# Reshaping a minibinder against TsaE

A phenylalanine on a loop marks this site on TsaE, a bacterial tRNA threonylcarbamoyladenosine biosynthesis protein. Beyond its ring, the site continues along a strand and across a charged helix.

Target sequence: MLIATNSEKIDISLEDKTSELAKSFSRTLHKGDVVYFNGEIGVGKTTFIRHLINNLQQLNKINLTEVTSPTFNLVNEYDVGNFIIQHYDLYRLTNYKEIKNIGLFENKEEIVTLVEWPEKIKETIDNKIDLFFEYNDDLNKRYLTIKGVKNKK

Starting minibinder, 91 residues: MREEFERLARFARARGFEVVSARVLEEGDDARYFLQIRAPPGSRASVNLRTIRLEERGGVPDAEADLREHARHASAAQAPFRDLLEDFLAQ

Backbone model:
């Protein structure tokens, strides 16, 4: 199933469902895409990103890499064959001016940019896709909503 | 700390790393230094970019502690960066 623009909540409590969606979503990505990963710690953002990156690597016959949240390092970069992915984690930034000093968006037309904790960003990005990860009230289920995928040919 | 930051950038270049950017954000007595480096061509690491952040708070630098923390967080796929930092600190 290809993911298009929609606002439905998708149950991703099981990791194989997270993997399925991440793999489907990875095939829609092009250079210049920016993807914001919204949600609390532990809700499944990095797991989704790992499946996304590893699927592209597998498809392009590139050795799989360990994919973790960048955290202290602020950004990790992955060659997935057909483009470069930069994976940012803005959790540790305390000042929006720091964002300009870590190079975010400076080469965005040539790469795919994945951003955890995007609420630290004040500027508007035109080619942005938002993923919203959330728990239910009991914290035993996790949901994903996808917005901003363009329906263009 | 500026001197150590600039020395690290030169050290990285001498070891074949690309210095993608080297930037400073100064706010009063505080300063934050951002060095973005890419692993040398032919490296076996598929994670080939790191941002090293050094911090001065109230004019008190601790570059060694910051750099050791960066080295500790390097995965096996990022071993060239860990090795660079450990070699730099051994100078």
């Amino acid at each position: 199933m290809l993911i298009a623009t929609n606002s439905e909540k998708i149950d991703i409590s099981l990791e194989d469902k997270t993997s399925e969606l991440a793999k489907s979503f990875s095939r829609t990505l092009h250079k210049g895409d920016v993807v914001y990963f919204n949600g609390e710690i532990g809700v499944g953002k990095t797991t989704f990103i790992r499946h996304l990156i590893n699927n592209l690597q597998q498809l392009n016959k590139i050795n799989l890499t360990e994919v973790t949240s960048p955290t202290f390092n602020l950004v990790n970069e992955y060659d997935v064959g057909n483009f470069i992915i930069q994976h940012y984690d803005l959790y540790r930034l305390t000042n929006y001016k720091e964002i300009k000093n870590i190079g975010l968006f400076e080469n965005k037309e040539e790469i795919v940019t994945l951003v955890e904790w995007p609420e630290k960003i004040k500027e508007t990005i035109d080619n942005k896709i938002d993923l919203f990860f959330e728990y239910n009230d009991d914290l035993n289920k996790r949901y994903l909503t996808i917005k901003g995928v363009k329906n263009k040919k | 700390m500026r001197e150590e930051f600039e020395r690290l950038a030169r050290f990285a270049r001498a070891r074949g790393f690309e210095v993608v950017s080297a930037r400073v954000l100064e706010e009063g007595d505080d300063a934050r230094y951002f060095l973005q480096i890419r692993a040398p061509p032919g490296s076996r690491a598929s994670v080939n970019l790191r941002t090293i952040r050094l911090e001065e708070r109230g004019g008190v630098p601790d570059a060694e502690a910051d750099l050791r923390e960066h080295a500790r967080h390097a995965s096996a796929a990022q071993a060239p960066f860990r090795d660079l930092l450990e070699d730099f600190l051994a100078q």

All structures and binding changes here are computed predictions, unconfirmed by measurement. Each round mutates the parent, the best design so far. Target residues are always labelled as such; all others belong to the binder.

## The sheet facing the target's helix

Round 1 combines R23N and L25I on strand 1, R32H on strand 2 and H73R on helix 2. Predicted affinity decreases. In the parent, R23 and R32 form salt bridges with target E106 and E98 respectively, L25 rests against target K97 and E98, and H73 meets target F72. The variant cannot be placed reliably, so lost charge pairing is only a plausible cause.

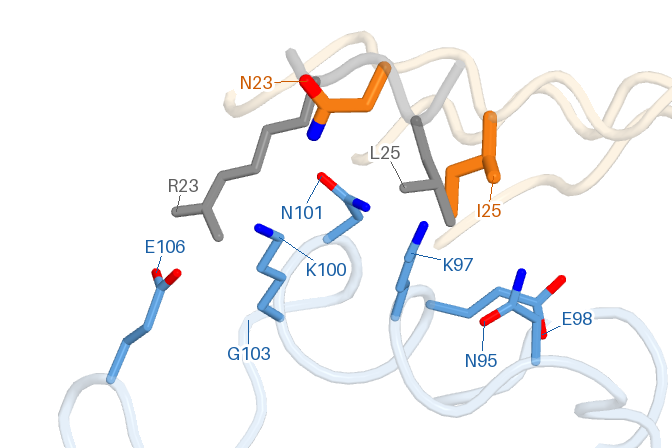
L25I and R23N near target K97, E98 and E106, with old side chains gray, new ones orange and target residues blue. Throughout, dashed lines are the polar contacts of just the one model drawn; the text counts only contacts that most of the models share.

Round 2 tries F34D and Q36R on strand 2, R53A on strand 3 and D66P on helix 2, and comes out behind in the prediction. The parent's F34 covers target E98, N101 and I102, Q36 hydrogen-bonds to the backbone of target I102, and R53 pairs with target E98. The new pose is uncertain, but aspartate could repel that glutamate, and proline could disturb helix 2.

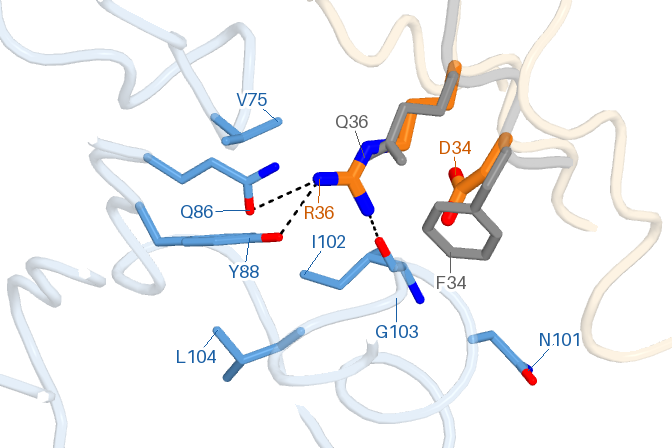
Q36R and F34D beside target N101 and I102.

With R23N and R53N, round 3 is predicted to bind more weakly. Both arginines reach target glutamates in the parent. No dependable pose emerges, though short, neutral asparagine cannot replace either salt bridge.

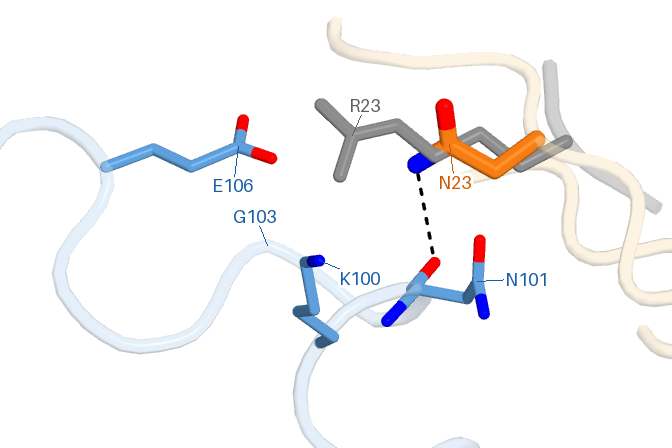
R23N near target K100, N101 and E106.

Round 4 brings R23Y and E27Q on strand 1 together with E69D and H73N on helix 2, and predicted affinity falls. Besides R23's salt bridge, this puts at risk E27's hydrogen bond to target N95 and the packing of E69 and H73 around target F72. The modelled complex is too uncertain to show which matters.

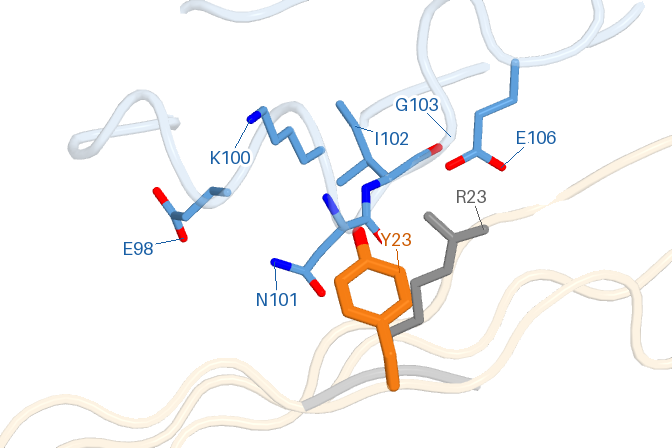
R23Y, overlaid on the parent's pose, near target N101 and E106.

Round 5, R23K with H70E on helix 2, comes out behind in the prediction. The parent's R23 also hydrogen-bonds to the backbone of target K100, and H70 lies against target F72. Lysine keeps the charge but may lack arginine's reach, while glutamate may suit the ring poorly. Without a trustworthy pose, both ideas remain inferences.

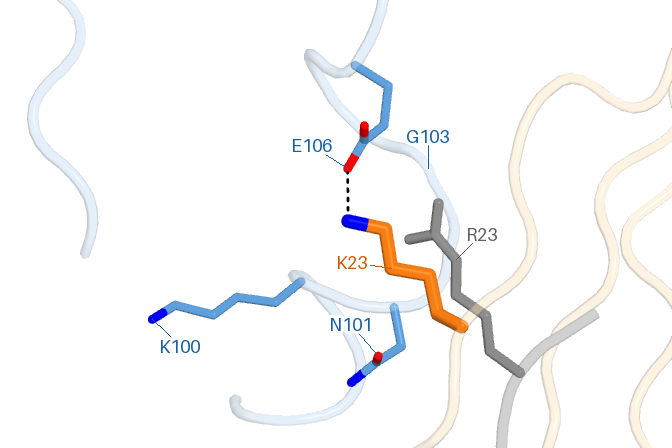
R23K beside target K100 and E106.

Round 6 makes R23Q, R32K, R53L and the loop mutation S46T. The variant is predicted to bind more weakly. S46 originally touches target T65, and the arginines all pair with the target's acidic residues. Weaker charge complementarity is a reasonable guess, although the variant's placement is unresolved.

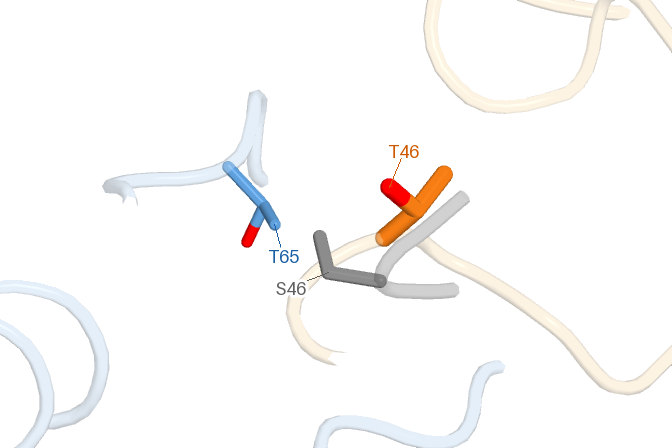
S46T next to target T65.

In round 7, L25Y and F34I leave predicted affinity about the same. Y25 shifts from target K97 and E98 to target N101, while I34 keeps target N101 but loses target E98 and I102. E27's hydrogen bond disappears, and R53 trades its salt bridge for a hydrogen bond to the backbone of target F72. Another hydrophobic residue thus seems tolerable at position 34, at least beside Y25. The parent stays.

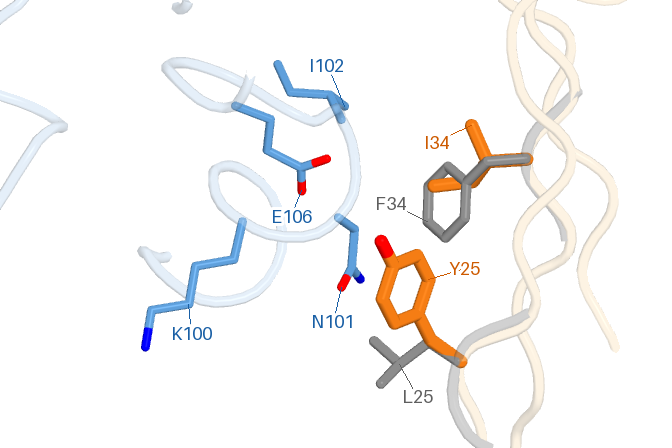
L25Y and F34I near target N101 and I102, with the parent overlaid on the new pose.

## Strand 3 and the neighbouring loops

Round 8 introduces V47M in a loop, L49K on strand 3, E69L and H73N, and finishes level in the prediction. L49's packing against target V75 and E77 gives way to a lysine that forms a salt bridge with target E77 and a backbone hydrogen bond to target N73. M47 keeps target Y78 but loses target N76, and both helix positions still touch target F72. Gains may offset losses, and nothing is carried forward.

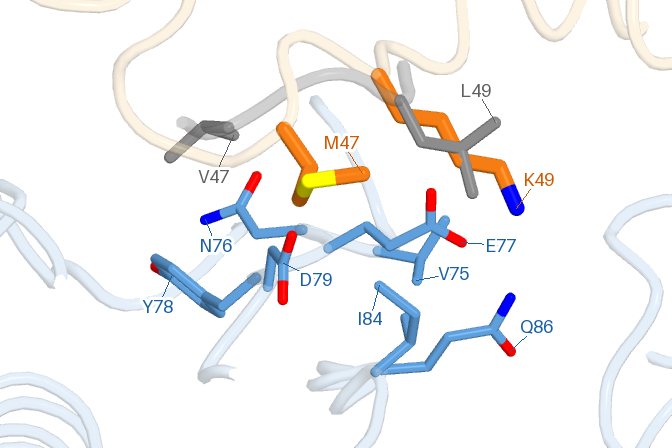
L49K and V47M along target V75, E77 and Y78.

Round 9 pairs T51I on strand 3 with A77D in a loop. Predicted affinity increases, making this the new parent. Threonine only grazes the target, whereas isoleucine, similarly branched but nonpolar, nestles against target L74, V75 and I102. Covering this hydrophobic patch is the likelier benefit, since D77 approaches the like charge of target E66, but neither mutation is tested alone. The gain comes despite the loss of Q36's hydrogen bond and R53's salt bridge.

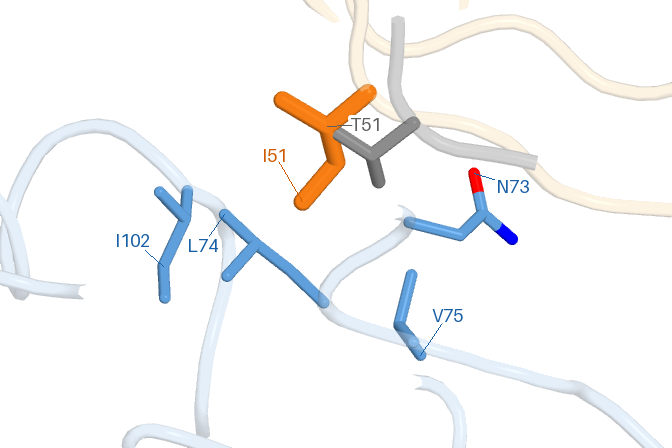
T51I among target L74, V75 and I102.

Round 10 adds R50I and E55R on strand 3, H70V on helix 2 and A74L in the following loop. The result is predicted to bind far more tightly and becomes the parent. I50 gives up arginine's hydrogen bond to target N73 but still packs there, now joined by L74. The backbones of I51 and target N73 form a hydrogen bond, and R53 switches its hydrogen bond from the backbone of target F72 to that of target R92. A better-seated strand may outweigh V70's faint contact with target F72 and R55's closeness to the positive target R92, though the credit belongs to the whole set.

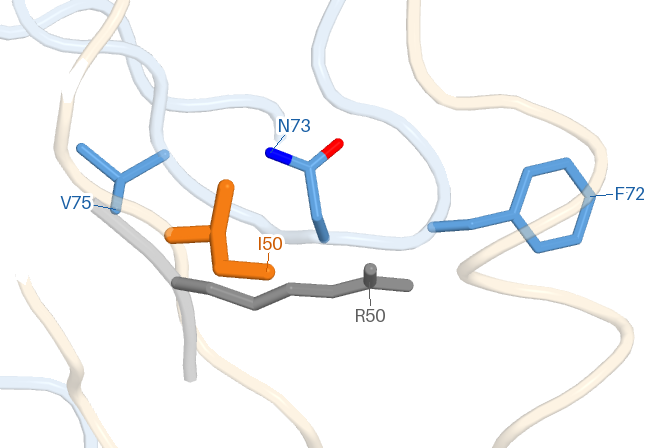
R50I beside target F72, N73 and V75.

## The hydrophobic centre and its rim

In round 11, F34R and R55W make predicted affinity decrease sharply. Tryptophan removes a like charge near target R92, but arginine puts a charge where F34 lies against target I102. No reliable pose is available to check whether that packing is spoiled.

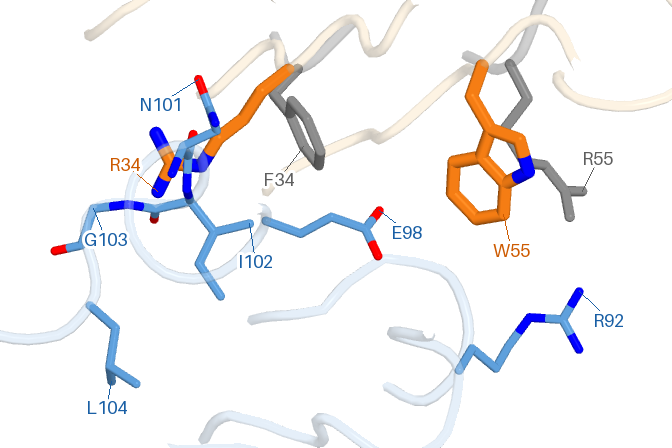
F34R and R55W, overlaid on the parent's pose, near target R92, E98 and I102.

Round 12 combines V24N on strand 1 with F34S, I50H and D77H, and comes out far behind in the prediction. In the parent, V24 merely brushes target N101, while D77 touches target T65 and hydrogen-bonds to the backbone of target E66. The variant's arrangement is unclear, but losing nonpolar bulk at positions 34 and 50 could be costly.

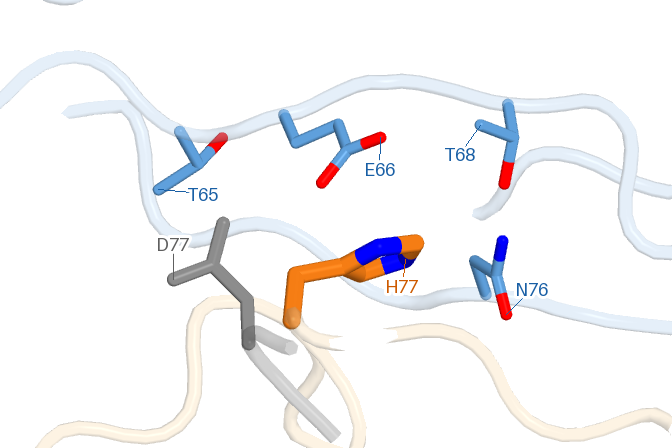
D77H near target T65 and E66.

Carrying Q36H, I50E, H73N and L74F, round 13 is predicted to bind far more weakly. E50 replaces packing against target N73 with a hydrogen bond, the other mutated positions keep their partners, and R53 loses its bond to target R92. Stripping water from glutamate may carry a penalty, but these modest contact changes do not fully explain so large a drop.

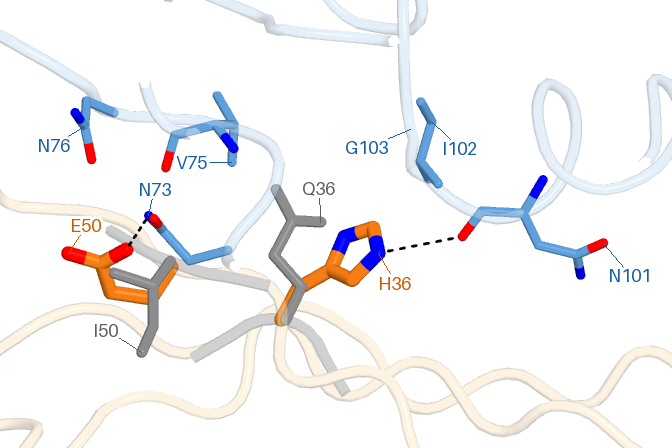
I50E and Q36H near target N73 and I102.

Round 14 tests F34N with I51Q, and predicted affinity falls steeply. Both parent side chains converge on target I102. Polar amides probably make poor partners for this greasy surface, although the variant has no well-defined pose.

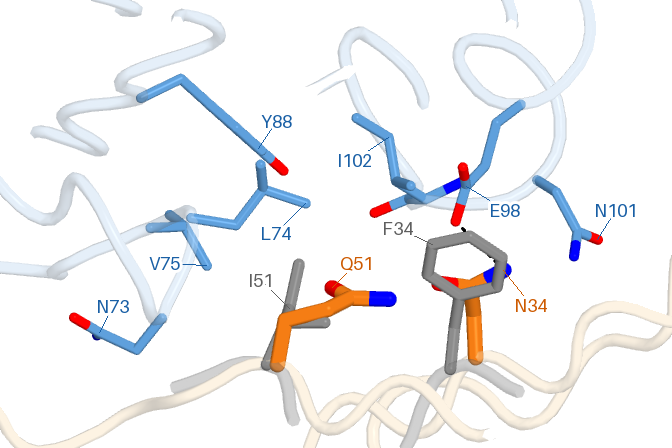
I51Q and F34N around target L74, V75 and I102.

Round 15 pairs F34N with E69W and lands far behind in the prediction. The parent's E69 touches target F72 and forms a salt bridge with target R92, which tryptophan cannot do. With the F34 ring also gone and the placement doubtful, either mutation could be responsible.

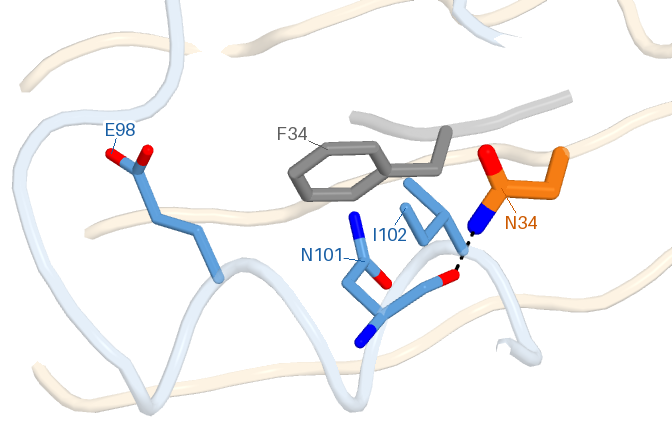
F34N facing target E98, N101 and I102.

Round 16 makes I51T plus the loop mutations L74F, A76P and D77E. Predicted affinity decreases greatly. T51 retains the backbone bond to target N73 and contact with target L74, but loses target V75 and I102. The loop's contacts change little, which suggests, in line with round 9, that filling the patch matters.

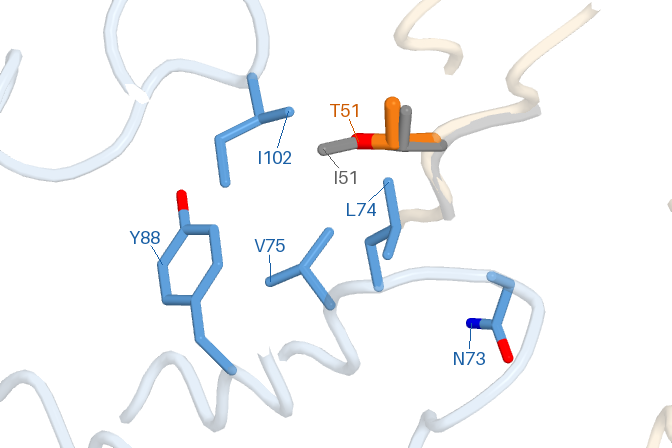
I51T beside target N73, L74, V75 and I102.

## The whole interface

The best design comes from round 10. It carries R50I, T51I, E55R, H70V, A74L and A77D, and is predicted to bind far more tightly than the start, with a confidently modelled interface.

Final sequence: MREEFERLARFARARGFEVVSARVLEEGDDARYFLQIRAPPGSRASVNLIIIRLRERGGVPDAEADLREVARHLSADQAPFRDLLEDFLAQ

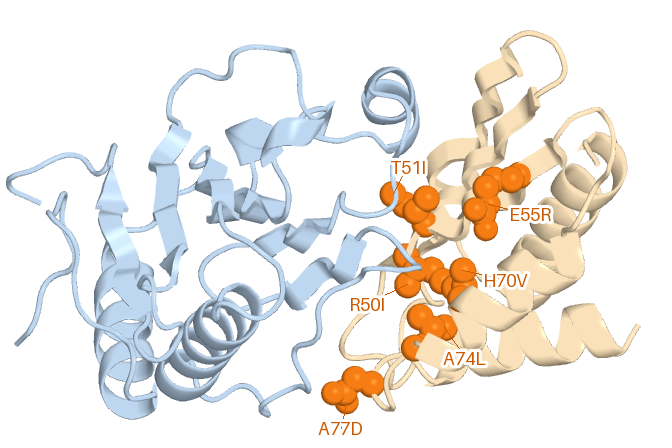
The final complex, with the target pale blue, the binder pale orange and side chains that differ from the start as orange spheres.

The predictions favor a hydrophobic centre: isoleucine at position 51 against target L74, V75 and I102, with phenylalanine at 34 alongside. They also favor nonpolar side chains at 50 and 74 around target N73, whose backbone pairs with strand 3. At the rim, the preferred design keeps arginines at 23, 32, 38 and 53 for the target's glutamates, E27 for target N95 and K97, and E69 and H73 against target F72.

The predictions disfavor variants with polar or charged residues at 34, 50 or 51, and those replacing R23. Because every round changes several residues, these are patterns across combinations. Together they suggest covering the nonpolar patch while preserving the charge pairs around it.